User: The target is a DUF2383 domain-containing protein.

Target sequence: MNYDEMLHTLEEHHRRIIDGIGKIERHCAASCPGSDQLAKDRQSLTDASLARSKFVSETVVPALLEDADTDLRSALSDLLVALTAKRLMSNAHIAKWTYASIEADWAGYCSGARDIWAMMKTQIERERRALITQLRLRSADKKRASVSRPGEFLGEDA

Starting minibinder: MYKEFEEKFNSLTEKQKKKLVKKIEKFLKSILKKLKPLDGISGYYYIEFIFFFFFNIFYNEVKKE

Computed backbone of the complex, before any changes:
Amino acid sequence: MNYDEMLHTLEEHHRRIIDGIGKIERHCAASCPGSDQLAKDRQSLTDASLARSKFVSETVVPALLEDADTDLRSALSDLLVALTAKRLMSNAHIAKWTYASIEADWAGYCSGARDIWAMMKTQIERERRALITQLRLRSADKKRASVSRPGEFLGEDA
Amino acid sequence: MYKEFEEKFNSLTEKQKKKLVKKIEKFLKSILKKLKPLDGISGYYYIEFIFFFFFNIFYNEVKKE
Repeated sequence: MNYDEMLHTLEEHHRRIIDGIGKIERHCAASCPGSDQLAKDRQSLTDASLARSKFVSETVVPALLEDADTDLRSALSDLLVALTAKRLMSNAHIAKWTYASIEADWAGYCSGARDIWAMMKTQIERERRALITQLRLRSADKKRASVSRPGEFLGEDA
Repeated sequence: MYKEFEEKFNSLTEKQKKKLVKKIEKFLKSILKKLKPLDGISGYYYIEFIFFFFFNIFYNEVKKE
């Protein structure tokens, strides 16, 4: 997978997570809790978050570690630590909030969910800042290197 | 192994959970930055292992409080 493909795939992962959060936010804004649709939307968001986490840790970070300078290496390790912390918090949220417990305490569920969504959005912002920016730079550099030989046409006649 | 850590984590209050992950995150940010020369391996797949290696130390601190 090249850098351009990684960039677009990661952006799609982020879109799916943001869309998934929006669906559950609408459930919490409604006065009527629990439905089969809520359960489906919760599962879909969980799957989207896991898929993004796997793609980042197994594909994007390893690819960016090649030729990474010290600052990038530090940013990548911090990002993976934060991802692990978010996953632990998310798993605890899922374990706490079953169908029965959601029905018993709708306000508590929505309050806990908002905390998890904030962590998810923060992680997406970290990934945009560290990963998407770097993927764009590497994609652009690779296109320039493949199209022209930089020294041959730049200032040779000047 | 991770199920065991999840059970311990899930038994904490919400305040304790947030405190624990924050302590681990802050500590790892510090030591991983200082150990960058030792990070010559493609060892970033070990970060989850390292996170949970230090989990019990910080879990015990949070439980004491």

Model: All structures and binding effects here come from computation, not measurement.

User: Describe how the binder's Tyr44Phe mutant binds compared with the starting design, our first reference.

Model: It is predicted to bind much as the reference does. Tyr44 lies against target Leu65, Leu76, Ser77 and Leu80 and hydrogen-bonds to the Arg73 backbone. Phenylalanine, lacking the hydroxyl, settles against target Ser57 and Arg87 instead, which may compensate. Tyr44 stays.

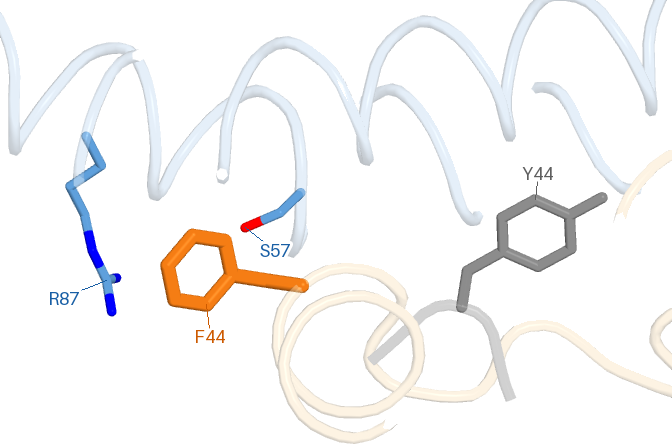
Tyr44Phe near target Ser57 and Arg87, with the old binder overlaid on the new pose (old side chain gray, new orange, target residues blue). In every panel, a dashed line is a polar contact in that particular model; only those that persist from model to model count as bonds in the text.

User: How does Glu6Gln with Asp39Pro look for binding?

Model: Promising: predicted binding improves, and this becomes the reference. Gln6 keeps glutamate's hydrogen bond to target Asn91, adds one to the Leu88 backbone and rests against both residues. Unlike a carboxylate, its amide can donate to a backbone carbonyl. Binder Phe51 also reaches target Leu88, while loop residue 39 loses a faint contact with target Arg73. Neither mutation can be credited alone.

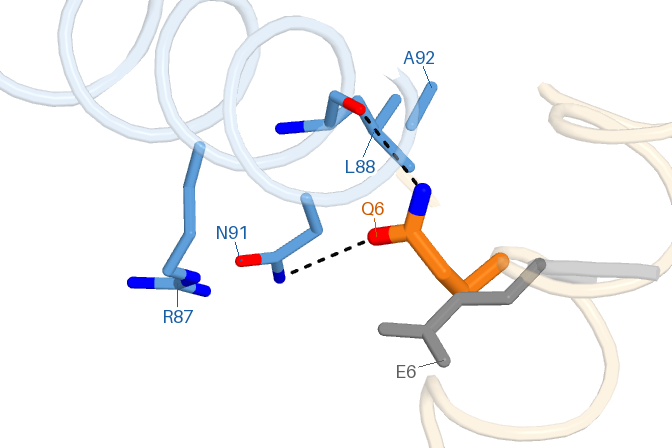
Glu6Gln beside target Arg87, Leu88, Asn91 and Ala92.

User: How does Gly43Phe fare?

Model: It fares better in the prediction and is the new reference. Glycine, in the binder's third helix, only grazes target Val61, Leu65 and Leu80. The ring nestles among target Leu65, Leu76, Ser77 and Leu80, probably burying a greasy patch that glycine leaves uncovered.

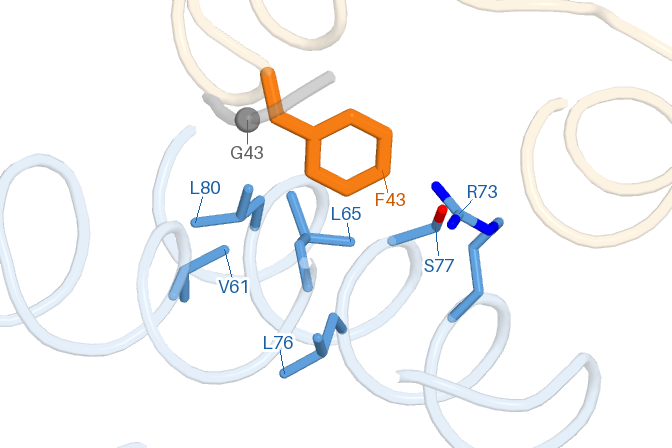
Gly43Phe among target Leu65, Leu76, Ser77 and Leu80.

User: Asn10Arg with Leu32Pro: good idea or bad idea?

Model: Bad idea; predicted binding drops sharply, and neither is kept. In the reference, Asn10 touches target Ala92 and Leu32 skims target Ser77 and Val81. The mutant cannot be placed reliably. Proline may disrupt the second helix, though arginine could share the blame.

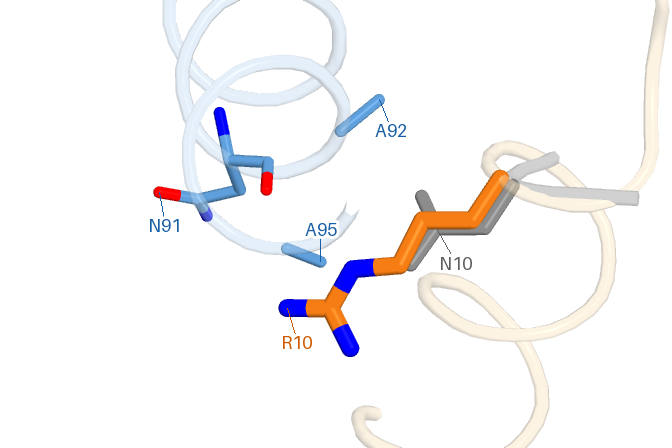
Asn10Arg overlaid on the reference pose, near target Asn91, Ala92 and Ala95.

User: Describe how the Asn10Phe mutant binds.

Model: It is predicted to bind far more weakly than the reference, so Asn10 stays. The ring keeps contact with target Ala92 and adds Lys96, but binder Gln6 loses its hydrogen bonds to target Leu88 and Asn91. Extra bulk may unseat the first helix.

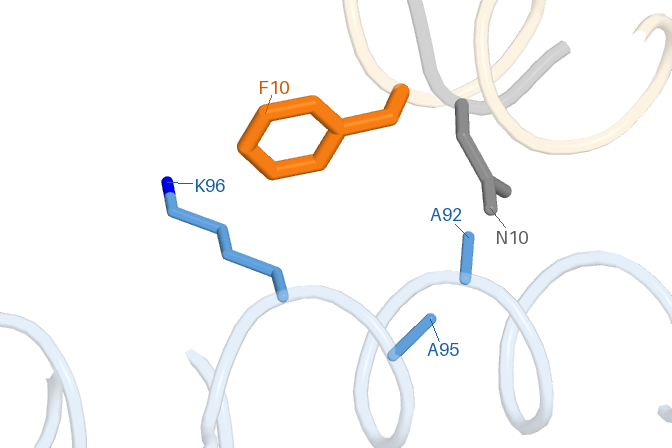
Asn10Phe beside target Ala92, Ala95 and Lys96.

User: How does Lys17Gln look?

Model: Unremarkable, with predicted binding about unchanged, so Lys17 stays. This second-helix lysine leans on target Ala92, whereas glutamine just brushes target Met89 and Ala92. Binder Glu14 also ends up near the like-charged target Asp115, at no evident cost.

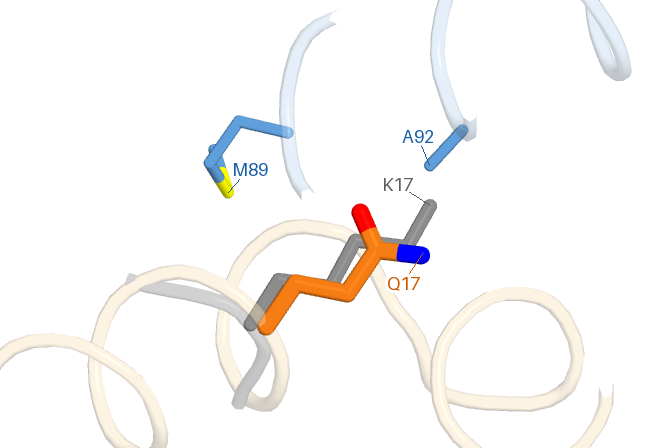
Lys17Gln near target Met89 and Ala92.

User: How does Leu28Ile with Gly40Ser fare?

Model: It is predicted to fare worse and is dropped. Residue 28 still meets target Val81, the loop serine gains a light touch on target Leu65, and binder Phe55 reaches target Leu88. These contacts don't explain the decline. Isoleucine may suit the helix less, or the loop may need glycine's flexibility.

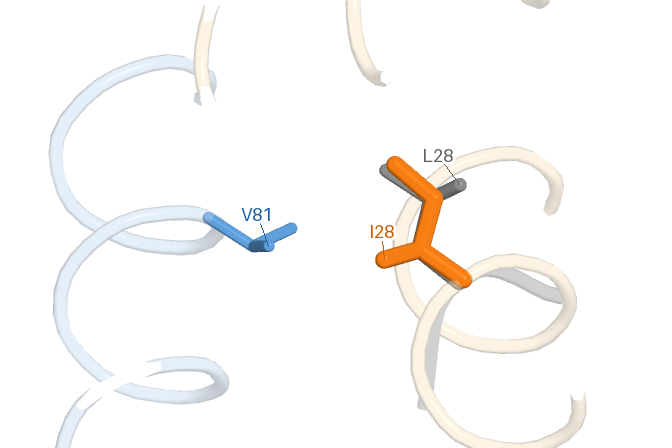
Leu28Ile next to target Val81.

User: Ser30Lys: good idea or bad idea?

Model: Neither, really. Computed binding holds steady, and Ser30 stays. Neither side chain makes lasting contact with the target from this second-helix position, which probably explains the indifference.

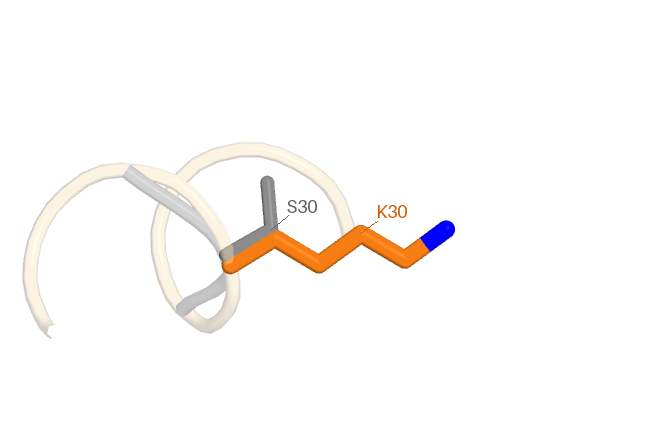
Ser30Lys, with no target residue close enough to draw.

User: Describe how the mutant with Glu25Leu and Phe51Met binds.

Model: It is expected to bind far more weakly and is discarded. Phe51 spans target Val81, Thr84, Ala85 and Leu88; methionine keeps only Thr84 and Leu88. Leu25 adds target Thr84 to glutamate's contacts with Val81 and Ala85. The binder shifts, making new contacts elsewhere but breaking its Gln6 hydrogen bonds. Losing the broad ring may contribute, though the two effects cannot be separated.

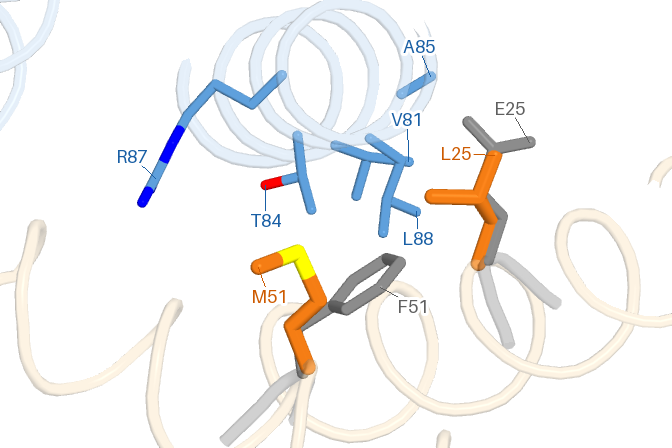
Phe51Met and Glu25Leu near target Val81, Thr84, Ala85 and Leu88, with the old binder overlaid on the new pose.

User: How does Tyr44Pro look?

Model: Unremarkable: modelled binding hardly moves, and Tyr44 stays. In the current reference, tyrosine touches target Ser57 and Leu80 and hydrogen-bonds to Arg87. Proline gives up only the hydrogen bond. It may be tolerated because it sits near the start of the third helix, where proline is least disruptive.

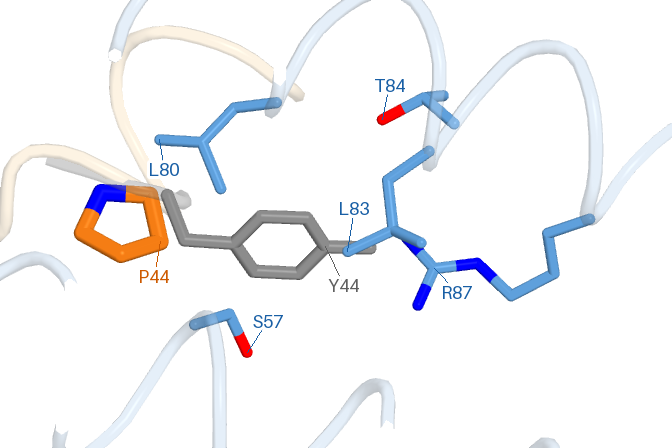
Tyr44Pro near target Ser57, Leu80 and Arg87.

User: How does Glu25Tyr with Ile47Lys fare?

Model: Far worse, by prediction, so the reference stands. Ile47 covers target Ser77, Leu80 and Val81, while lysine retains only Leu80. Tyr25 keeps target Val81 and trades Ala85 for Ala82. Binder Tyr44 finds new contacts, but Phe43 loses target Leu65, Leu76 and Leu80. A charge on this nonpolar surface is a plausible cause, although it is not isolated.

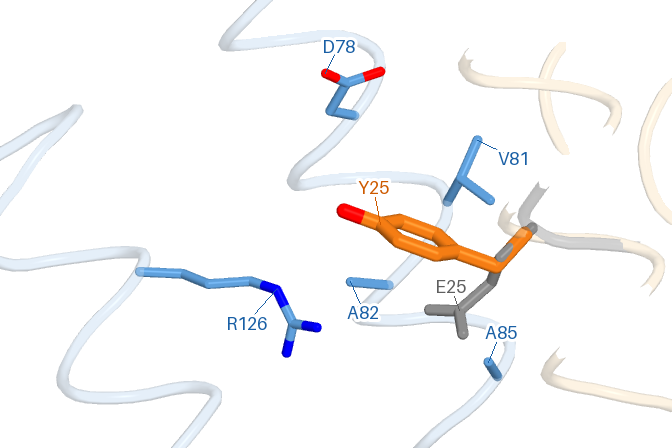
Glu25Tyr near target Asp78, Val81, Ala82 and Ala85.

User: Ile47Glu with Phe52Met: good idea or bad idea?

Model: Bad idea; expected binding falls steeply, and both are dropped. No dependable bound structure emerges. In the reference, Ile47 covers target Ser77, Leu80 and Val81, and Phe52 covers target Thr84 and Leu88. Burying a carboxylate, losing the ring, or both could be responsible.

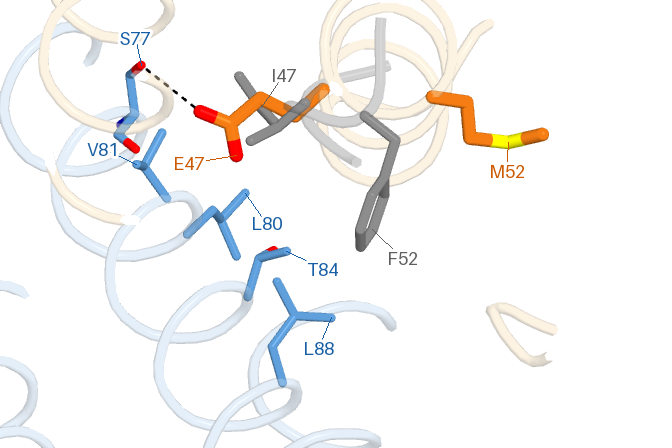
Ile47Glu and Phe52Met with target Ser77, Leu80, Val81, Thr84 and Leu88.

User: Describe how the Tyr44Leu mutant binds.

Model: Its computed binding is about that of the reference, which stays. Leucine keeps target Ser57 but loses Leu80 and the hydrogen bond to Arg87. With phenylalanine and proline also tolerated, tyrosine's particular contacts appear dispensable.

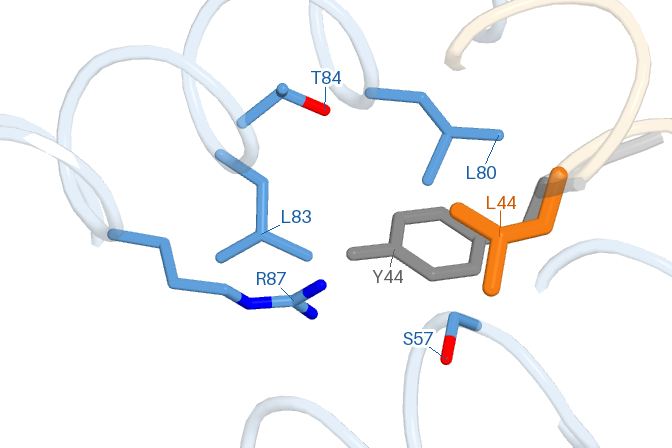
Tyr44Leu near target Ser57, Leu80 and Arg87.

User: How does Leu32Ile with Ile47Val look?

Model: Predicted binding is essentially unchanged, and neither is adopted. Ile32 sits more firmly on target Ser77 than leucine does, while Val47 lets go of that serine but holds target Leu80 and Val81. Binder Phe43 loses target Leu76. These small nonpolar exchanges may balance out.

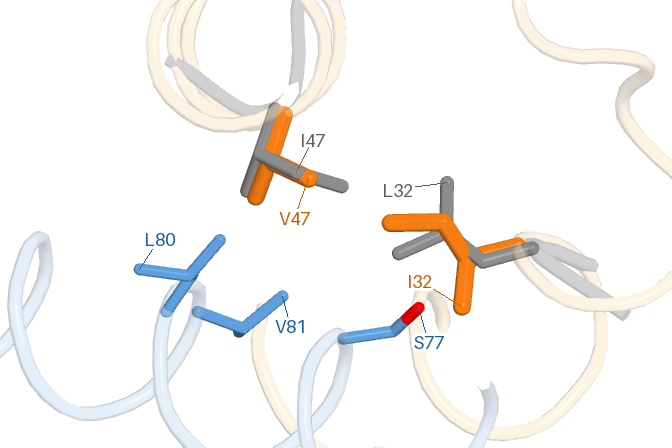
Ile47Val and Leu32Ile beside target Ser77, Leu80 and Val81.

User: How does Phe9Leu fare?

Model: It fares worse in the prediction, so Phe9 stays. Leucine reaches the same target residues, Leu88, Met89 and Ala92, but its neighbours rearrange: binder Gln6 loses its hydrogen bonds, Asn10 gains one to the target Ala92 backbone, and Glu14 nears the negative target Asp115. The larger ring may seat the first helix better.

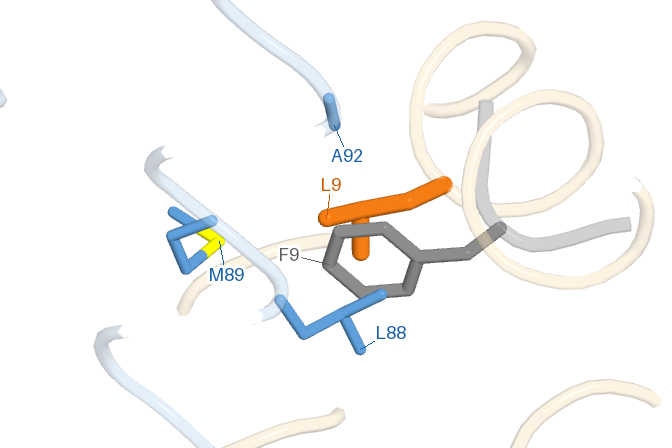
Phe9Leu against target Leu88, Met89 and Ala92.

User: Ile47Val alone: good idea or bad idea?

Model: Neither; predicted affinity holds steady, and Ile47 stays. Valine preserves the contacts with target Ser77, Leu80 and Val81, suggesting that a slightly smaller branched, nonpolar side chain suffices.

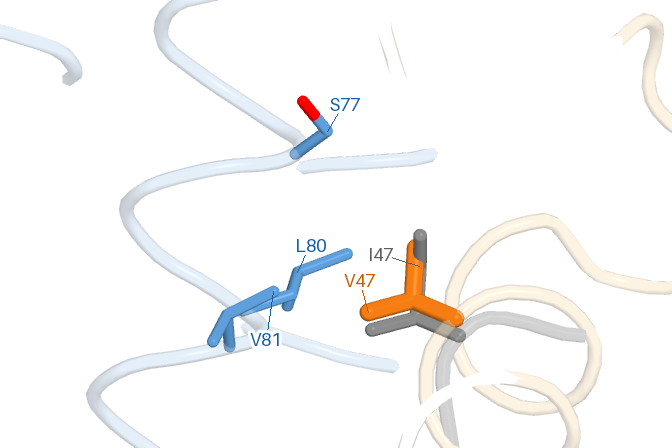
Ile47Val against target Ser77, Leu80 and Val81.

User: Describe how the mutant with Lys18Arg and Phe43Tyr binds.

Model: It is modelled to bind about as well as the reference and is not kept. Lys18's salt bridge to target Asp115 gives way to glancing contacts with target Met89 and Asp115. Tyr43 retains target Leu65, Ser77 and Leu80, loses Leu76 and hydrogen-bonds to Ser77. The effects may be small or may cancel.

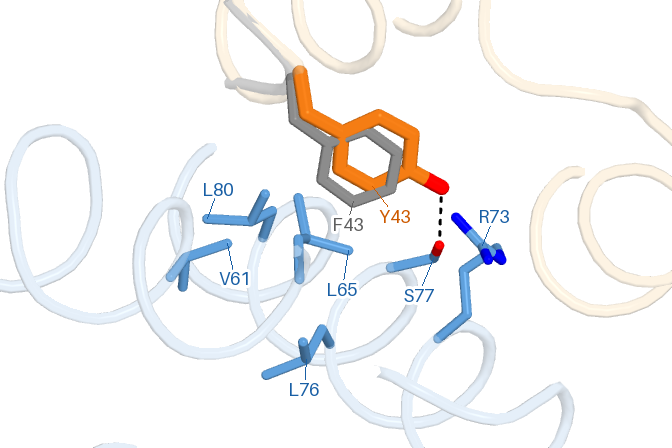
Phe43Tyr among target Leu65, Leu76, Ser77 and Leu80.

User: How does Glu25Asp with Phe51Tyr look?

Model: Unremarkable, with computed binding level, so the reference stands. The shorter Asp25 loses target Ala85 and scarcely reaches Val81, while Tyr51 still spans target Val81, Thr84, Ala85 and Leu88. This hints that the ring matters more than glutamate's reach.

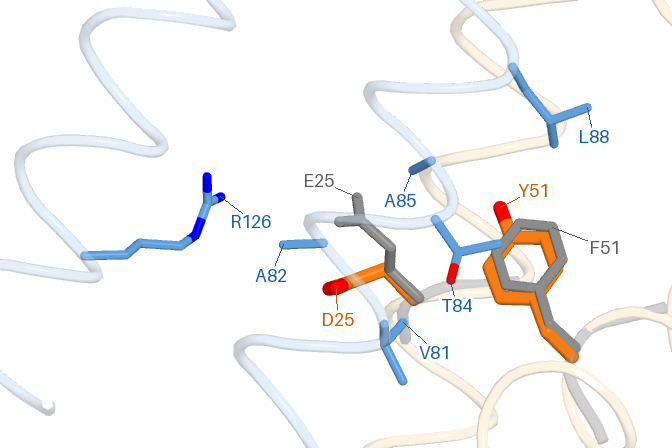
Phe51Tyr and Glu25Asp near target Val81, Thr84, Ala85 and Leu88.

User: How does Glu14Met with Phe43Tyr fare?

Model: About equally, by prediction, and neither is carried forward. Met14 gives up glutamate's salt bridge to target Lys96 and lies against target Asp115. Tyr43 again trades target Leu76 for a hydrogen bond to Ser77. Binder Asn10 bonds to the target Ala92 backbone while Gln6 loses its hydrogen bonds, so their loss does not always mean a setback.

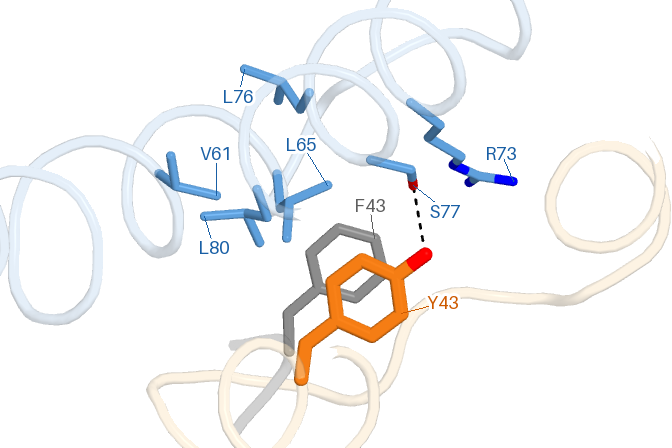
Phe43Tyr near target Val61, Leu65, Leu76, Ser77 and Leu80.

User: Which design is best overall?

Model: The one carrying Glu6Gln, Asp39Pro and Gly43Phe. It is predicted to bind far better than the start, with a confidently modelled interface.

Its sequence: MYKEFQEKFNSLTEKQKKKLVKKIEKFLKSILKKLKPLPGISFYYYIEFIFFFFFNIFYNEVKKE

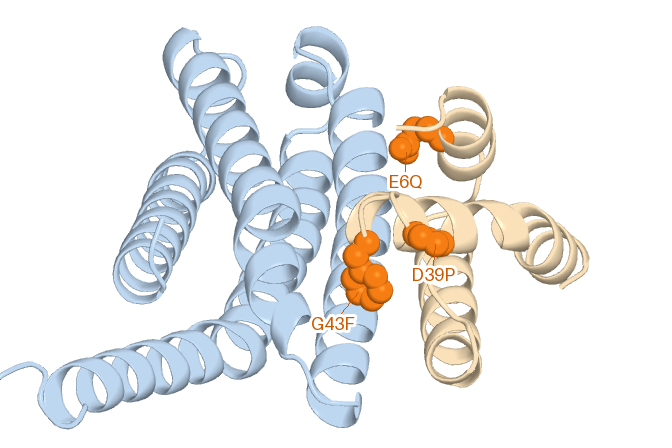
The whole final complex, target pale blue and binder pale orange, with side chains that differ from the start as orange spheres.

User: What does this target want from a binder?

Model: The predictions favor nonpolar coverage of its helices. The clearest cases are an aromatic ring at binder position 43, over target Leu65, Ser77 and Leu80, and phenylalanine at 9, over target Leu88, Met89 and Ala92. Isoleucine or valine at 47 suits target Leu80 and Val81. Paired mutations suggest, less firmly, keeping rings at 51 and 52 over target Thr84 and Leu88, and glutamine at 6 beside target Asn91, together with proline at 39. Binder positions 17, 30 and 44 tolerate the substitutions tried.

The predictions argue against a bulky ring at 10 and against shrinking 9 to leucine. On the evidence of pairs only, they also disfavor a charge at 47, proline at 32 with arginine at 10, large hydrophobic residues at 25, and isoleucine at 28 with serine at 40.